Side-chain swaps in a nanobody against staphylococcal TRAP

The site on the Staphylococcus signal transduction protein TRAP posed a problem of mixed chemistry. Its helices and strands presented aliphatic and aromatic side chains among glutamates, asparagines and a lysine, so a binder had to cover nonpolar surface while accommodating the polar groups beside it. All structures and binding effects here were computed, and experiments might show otherwise.

Target sequence: MITINAIMKVNPAQRENYLELVKPLVEGANNEPGSLFYQHFEQTNEPNTFAFIERYEDEAAVEAHNNSAHFQQFFKEVSQYLVEKPEIKVLQDKA

Starting nanobody: QLQLQESGPGLVKPSETLSLTCTVSGGSIISYVNYLGWIRQPPGKGLEWIGHIILGIFPEYEPSLENRVTISVDTSKNQFSLKLSSVTAADTAVYYCARFDLIRRRYHRGQGTLVTVSS

Modelled complex:
């Protein structure tokens, strides 16, 4: 089982554009067979700082998400809305 | 899993631009769990990190090289590249393309290619 946390710091002027971009990503990710959890949150004390919390069955499931149209589309457009690079942490459970 | 293969000229003249390409197979160059980049080993020295690119669009470079280095991506060919401008003899090294595997938290590098900066 693989857990991914991604932190996105969004330009306040681009907040609504970012949130619209996130919608098809979250919908697509939750329809993936190997996606066990995929949710998008905002930090309560820091507006426009968002987190993706993601869980996948295995490495093949992560690769399927990585190659999906909804992930690739999100990637093509998201950088224009961010104030800095995303922070990505990956944890692997040995089961 | 991703496999990496370096290509490019082995000889570059001083003041010119060193240009290398890494061809990626076994998966997409745009990867959430692999950072793709370059390292080098000058003769008689240890490995030196040059830089990497995150998600194909967010480069990070070694600060001492930042003004001379560009890492770029060609998604249509599943390739990424290194350009290092204004080279000197100090840039002679074995150059490796590399991936940092975020799941296993380790580097995997290609076989490397020697680039000599000489007149």
């Amino acid at each position: 089982m693989i857990t991914i946390n991604a932190i996105m710091k969004v330009n306040p002027a681009q907040r609504e554009n970012y949130l619209e971009l996130v919608k098809p990503l979250v919908e697509g990710a939750n329809n993936e067979p190997g996606s066990l959890f995929y949710q998008h949150f905002e930090q309560t004390n820091e507006p426009n700082t968002f987190a993706f919390i993601e869980r996948y069955e295995d490495e093949a499931a992560v690769e399927a998400h990585n190659n999906s149209a909804h992930f690739q589309q999100f990637f093509k457009e998201v950088s224009q809305y961010l104030v800095e690079k995303p922070e990505i942490k990956v944890l692997q459970d040995k089961a | 899993q991703l496999q990496l293969q370096e290509s490019g000229p082995g000889l570059v003249k001083p003041s010119e631009t060193l240009s290398l390409t890494c061809t990626v197979s076994g998966g997409s160059i745009i990867s959430y769990v692999n950072y793709l980049g370059w390292i080098r080993q000058p003769p008689g020295k240890g490995l030196e990190w040059i830089g990497h690119i995150i998600l194909g669009i967010f480069p990070e470079y070694e600060p001492s090289l930042e003004n001379r280095v560009t890492i770029s991506v060609d998604t249509s060919k599943n390739q990424f590249s290194l350009k290092l401008s204004s080279v000197t003899a100090a840039d002679t090294a074995v150059y490796y393309c590399a991936r940092f595997d975020l799941i296993r938290r380790r580097y995997h590098r290609g076989q490397g290619t020697l680039v000599t900066v000489s007149s």

Residues were numbered sequentially along each chain, without an antibody numbering scheme. Each trial was made on the best design so far, the incumbent, and compared with it.

1. I54Y/I57N strengthened predicted binding and was carried forward. In CDR2, Ile54 had touched only target Lys85, whereas the broader Tyr54 also reached Pro86 and Ile88. Binder Asn57 stayed against target Ser79, a plausible partner for an amide, but gave up isoleucine's contact with Phe75. Binder Ser31 and Tyr35 gained hydrogen bonds to target Asn66 and Lys85, respectively, while CDR1 backbone bonds to Asn66 were lost. Neither swap could be credited alone.

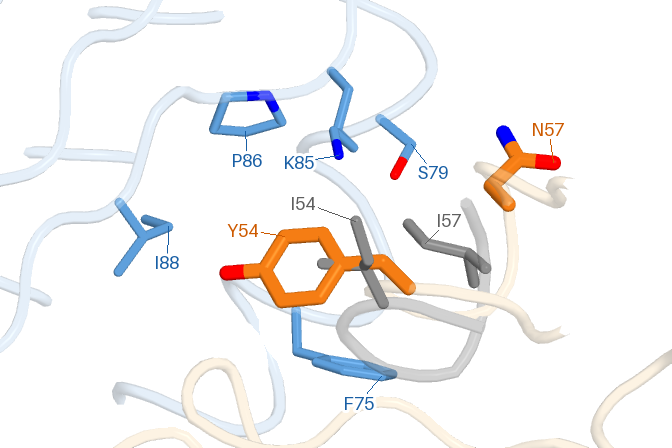
I54Y/I57N, with old side chains in gray, new ones in orange, and target Phe75, Ser79, Lys85, Pro86 and Ile88 in blue. Only one of the repeated predictions is pictured each time, with dashes for its possible hydrogen bonds; the text goes by what most predictions agree on, which may be fewer bonds.

2. I30N left predicted binding about the same and was not kept. In CDR1, Ile30 had rested against target Phe71, Gln72 and Phe75. Asparagine lost Phe71 but added hydrogen bonds to Gln72 and Asn66, which may have offset the lost packing.

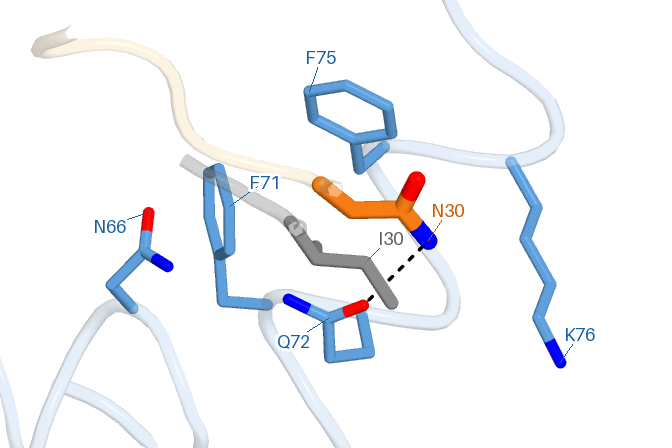
I30N beside target Asn66, Phe71, Gln72 and Phe75.

3. Y54I/N57V was computed to be unfavorable, and the incumbent stood. Binder Ile54 only grazed target Lys85 and no longer reached Pro86 or Ile88, while binder Val57 still met Ser79. The hydrogen bond from binder Tyr35 to Lys85 also disappeared. Removal of the ring was a plausible cause, although the valine could have contributed.

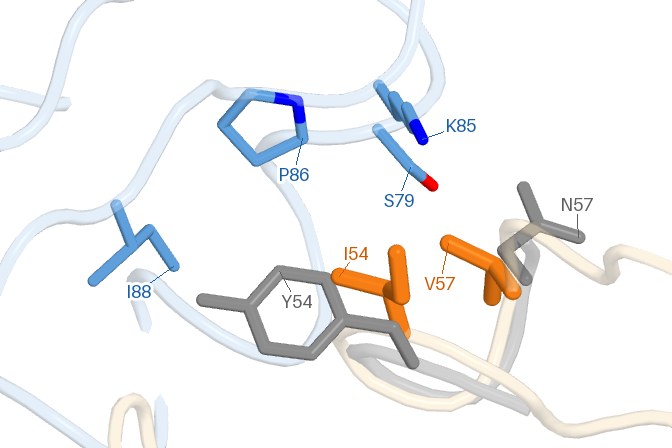
Y54I/N57V with target Ser79, Lys85, Pro86 and Ile88.

4. The predicted effect of G56L/F58Y was neutral, and the pair was dropped. Binder Leu56 made fuller contact with target Phe75 than glycine had. Binder Tyr58 retained phenylalanine's contacts with target Glu84, Lys85 and Pro86 but lost Ser79 and Leu82, so gains and losses may have cancelled.

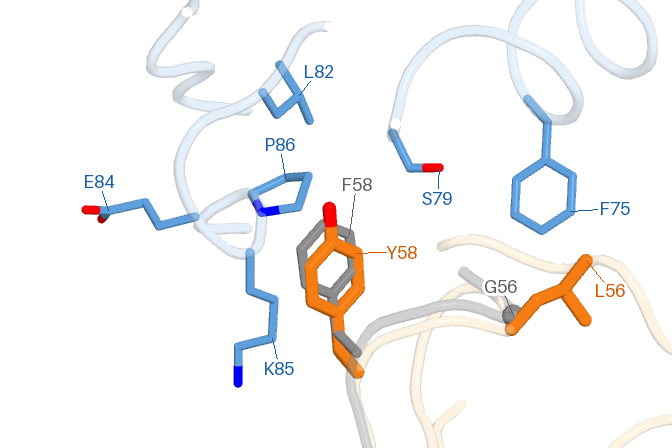
G56L/F58Y near target Phe75, Ser79, Leu82, Glu84, Lys85 and Pro86.

5. I30V/D101P was predicted to destabilize the complex greatly and was rejected. Binder Val30 touched the same target residues as isoleucine, and neither Asp101 nor Pro101 in CDR3 held a lasting contact. However, binder Ile103 lost target Ile2 and Glu59, and binder Val33 lost target Val62. Proline restricts the backbone and may have reshaped CDR3, but its effect was not isolated.

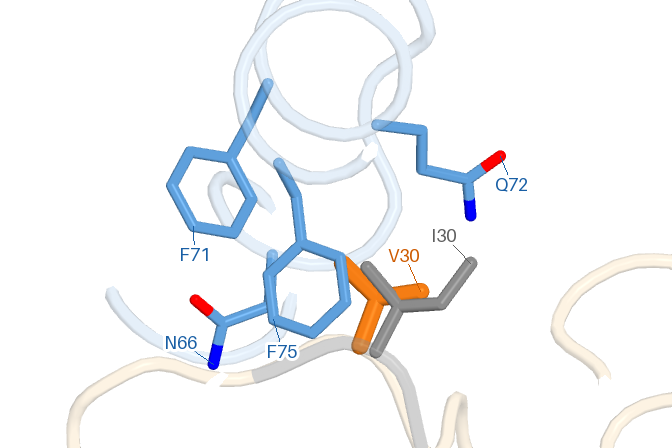
I30V with target Asn66, Phe71, Gln72 and Phe75.

6. With F58T/I103M, predicted binding was much weaker, and the incumbent remained. Binder Phe58 had spanned target Ser79 and the loop residues Leu82, Glu84, Lys85 and Pro86, while the small threonine engaged none consistently. Binder Met103 kept target Ile2 and Glu59 but lost isoleucine's contacts with Val62 and Val90. Reduced nonpolar coverage at either position could have explained the result.

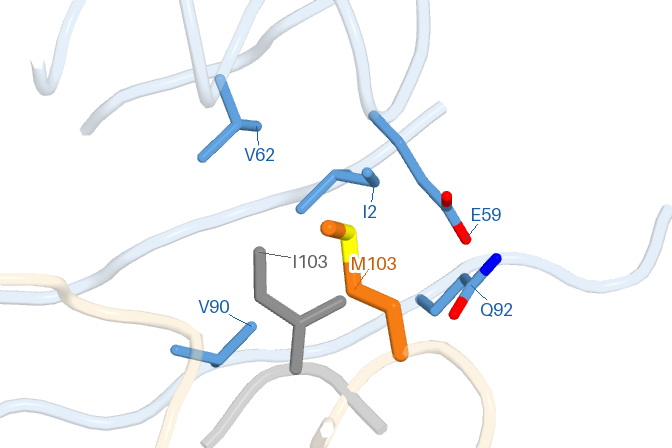
I103M among target Ile2, Glu59, Val62, Val90 and Gln92.

7. R106E had a positive predicted effect and entered the incumbent. Neither arginine nor glutamate at this CDR3 position made a persistent target contact, so contacts did not explain the gain. Reversing the charge next to binder Arg104 and Arg105 may have eased repulsion within the loop.

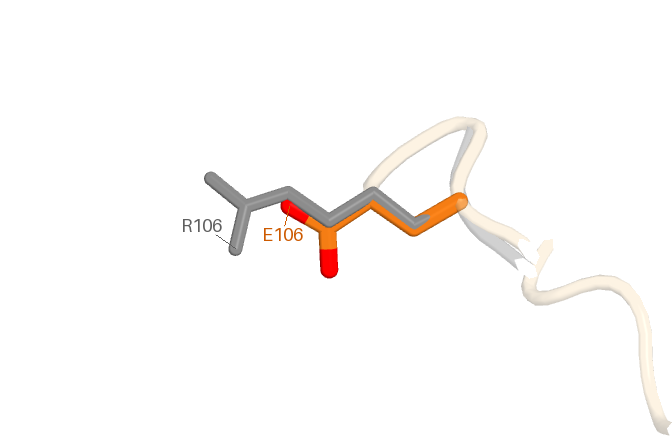
R106E, with no target residue near enough to be drawn.

8. L102H was computed to be highly unfavorable and was discarded. Both leucine and histidine at this CDR3 position only brushed target Val90. Elsewhere, binder Tyr32 gained target Ile88 but lost its hydrogen bond to target Tyr56 and its packing against His65 and Asn66. A polar ring may have suited these nonpolar surroundings poorly, although the direct contacts did not account for so large a penalty.

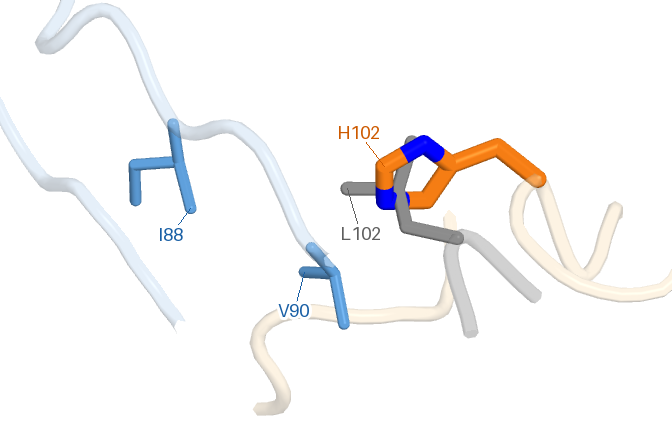
L102H near target Ile88 and Val90.

9. Y32F/Y54W weakened predicted binding and was not retained. Lacking the hydroxyl, binder Phe32 lost the hydrogen bonds to target Glu54 and Tyr56, though it still lay against Ile4 and Phe71 and gained a backbone bond to Asn66. Binder Trp54 met the same target residues as tyrosine had. Either the lost polar partner for target Glu54 or the added bulk in CDR2 could have been responsible.

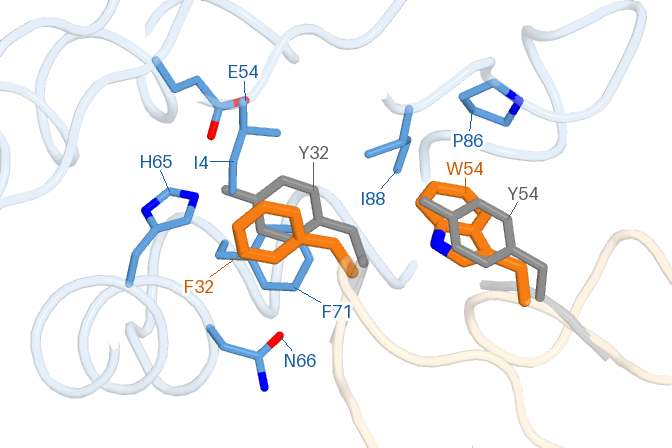
Y32F/Y54W with target Ile4, Glu54, Asn66, Phe71, Pro86 and Ile88.

10. The predicted effect of Y35Q was negative, so tyrosine stayed. Binder Tyr35 had formed a hydrogen bond with target Lys85, which glutamine scarcely reached, and binder Tyr32 also lost its bond to target Tyr56. The rigid ring probably positioned a polar group better than the shorter, flexible glutamine could.

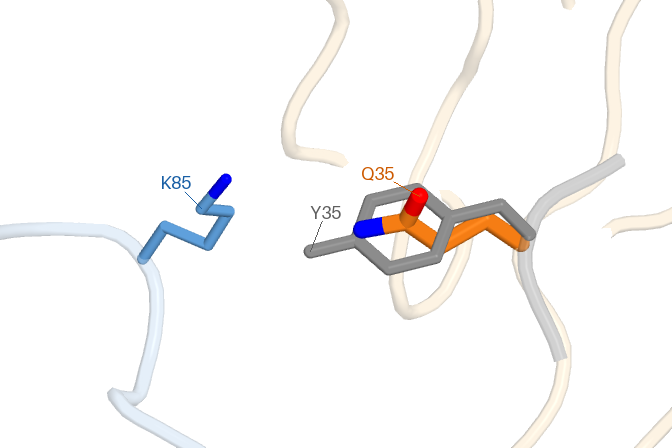
Y35Q beside target Lys85.

11. L102F/R104L made predicted binding far weaker and was rejected. In the incumbent, binder Leu102 lightly touched target Val90, and binder Arg104 formed a salt bridge with target Glu59. The variant could not be placed reliably, leaving its contacts unknown. Leucine cannot form that salt bridge, which offered a possible explanation.

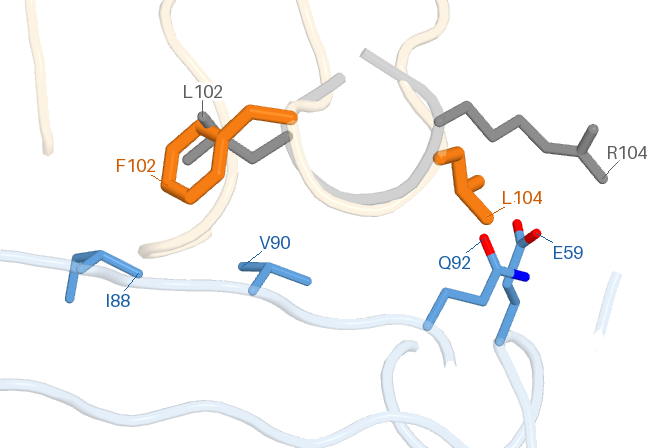
L102F/R104L laid onto the earlier design's pose, with target Glu59, Ile88, Val90 and Gln92.

12. N57T was predicted to destabilize the complex, and asparagine was kept. Both binder residues lay against target Ser79 and hydrogen-bonded to it, so the contacts left the loss unexplained. Threonine's branching close to the backbone may have suited this part of CDR2 less well.

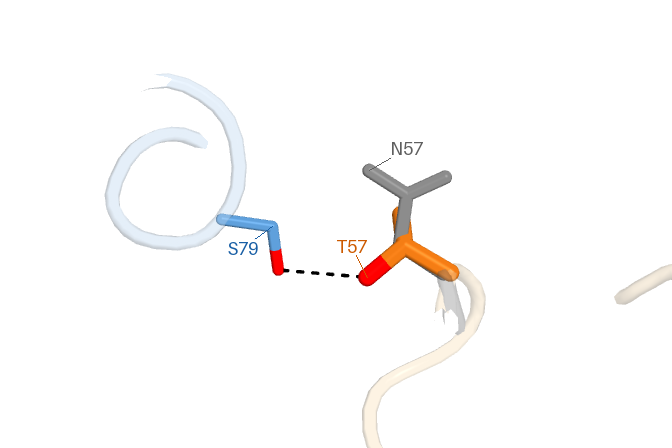
N57T next to target Ser79.

13. Y32W/L102F produced no clear change in predicted binding and was set aside. Binder Trp32 lost tyrosine's hydrogen bonds but reached target Ala6, Met8, Phe52, Phe74 and Ile88, perhaps compensating through nonpolar burial. Binder Phe102 settled against target Ile88, whereas leucine had grazed Val90. Its tolerance here pointed toward R104L as the liability in trial 11, without proving it.

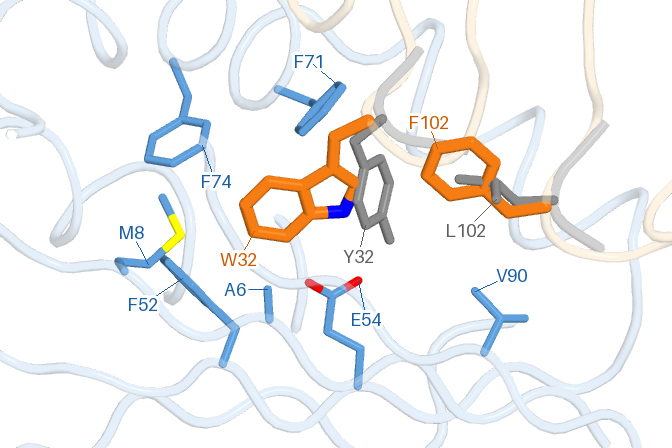
Y32W/L102F among target Ala6, Met8, Phe52, Glu54, Phe71, Phe74 and Val90.

14. Y32T was computed to be roughly neutral, leaving the incumbent in place. Binder Thr32 kept target Phe71 and formed hydrogen bonds with Asn66, while giving up Ile4, Glu54, Tyr56 and His65. Binder Val33 and Leu102 gained packing against target Val90. A large ring at position 32 thus appeared dispensable when other contacts compensated.

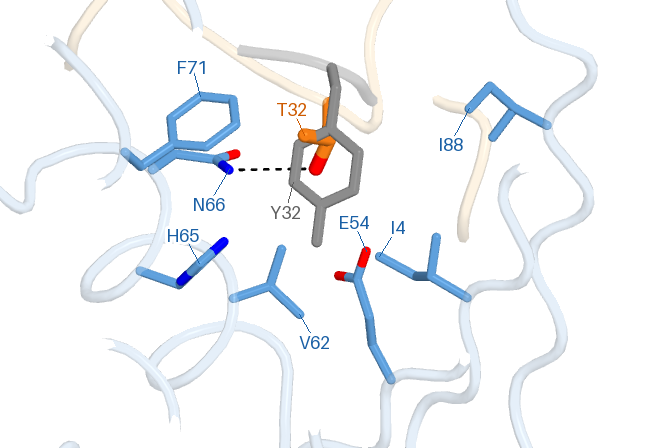
Y32T with target Ile4, Glu54, His65, Asn66 and Phe71.

15. After E60R, predicted binding was essentially unchanged, and the swap was not adopted. Binder Glu60 had formed a salt bridge with target Lys85, whereas arginine found no regular partner. That bridge apparently contributed little, as is common for ion pairs open to water.

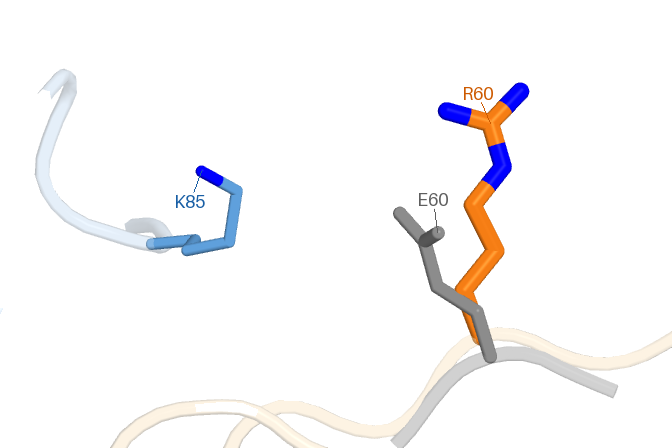
E60R near target Lys85.

16. I103E/R104P had a strongly negative predicted effect and was discarded. Binder Ile103 had lain against target Ile2, Glu59, Val62 and Val90, with binder Arg104 paired to Glu59. No dependable binding geometry emerged for the variant. The swaps would have put an acid beside a largely nonpolar patch and another acid, removed the salt bridge and constrained the backbone, any of which could have mattered.

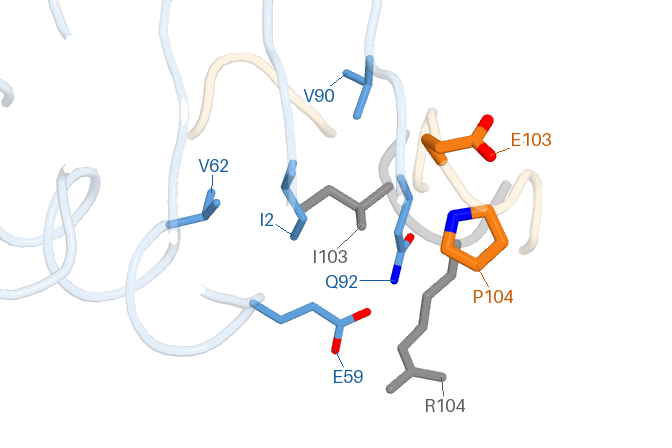
I103E/R104P with target Ile2, Glu59, Val62, Val90 and Gln92.

17. Y32H made predicted binding much stronger and was carried forward. Like tyrosine, binder His32 lay against target Ile4 and Phe71 and hydrogen-bonded to Glu54. It lost target Tyr56 and His65 but added Ile88 and a hydrogen bond to Asn66. Binder Leu102, Ile103 and framework Thr75 gained packing against target Val90, Gln92 and Phe75, respectively, while the salt bridge from binder Glu60 disappeared. The compact ring probably fitted because its nitrogens could link target Glu54 and Asn66 without sacrificing nonpolar contact, a combination no other side chain tried there showed.

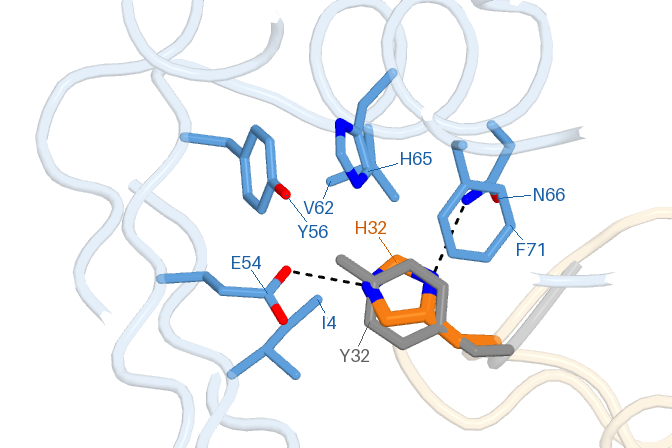
Y32H among target Ile4, Glu54, Tyr56, His65, Asn66 and Phe71.

The best design overall carried Y32H/I54Y/I57N/R106E. Its predicted binding was much stronger than that of the starting nanobody, and its interface was modelled with confidence.

Final sequence: QLQLQESGPGLVKPSETLSLTCTVSGGSIISHVNYLGWIRQPPGKGLEWIGHIYLGNFPEYEPSLENRVTISVDTSKNQFSLKLSSVTAADTAVYYCARFDLIRREYHRGQGTLVTVSS

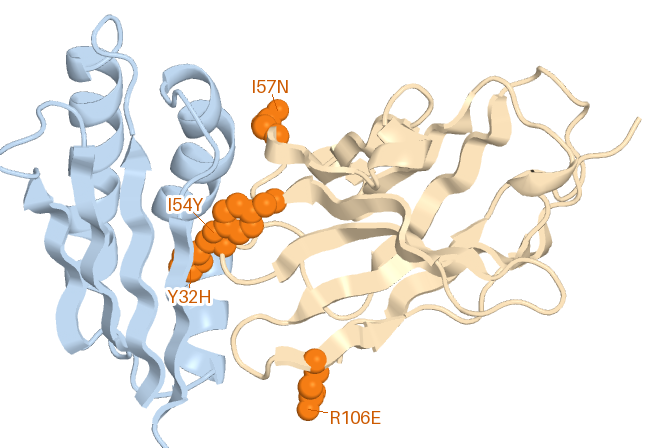
The final complex, with the target in pale blue, the binder in pale orange and the side chains that differ from the start as orange spheres.

Taken together, the predictions favored nonpolar coverage combined with well-placed polar groups. In CDR1, they preferred histidine at position 32, linking target Glu54 and Asn66, and tyrosine at 35, reaching target Lys85. In CDR2, they favored asparagine at 57 beside target Ser79 and, on the evidence of paired swaps, tyrosine at 54 and an aromatic ring at 58 over the target loop around Pro86. In CDR3, they favored a nonpolar residue at 102 and glutamate at 106, with paired swaps supporting isoleucine at 103 against target Val62 and Val90 and arginine at 104 opposite target Glu59.

The predictions argued against histidine at binder position 102, glutamine at 35 and threonine at 57. Less directly, they disfavored shrinking position 58, putting an acid at 103, removing the charge at 104 and introducing proline into CDR3. Extra hydrogen bonds or bulk brought no predicted benefit at positions 30 and 56, where other contacts were lost in the same trial.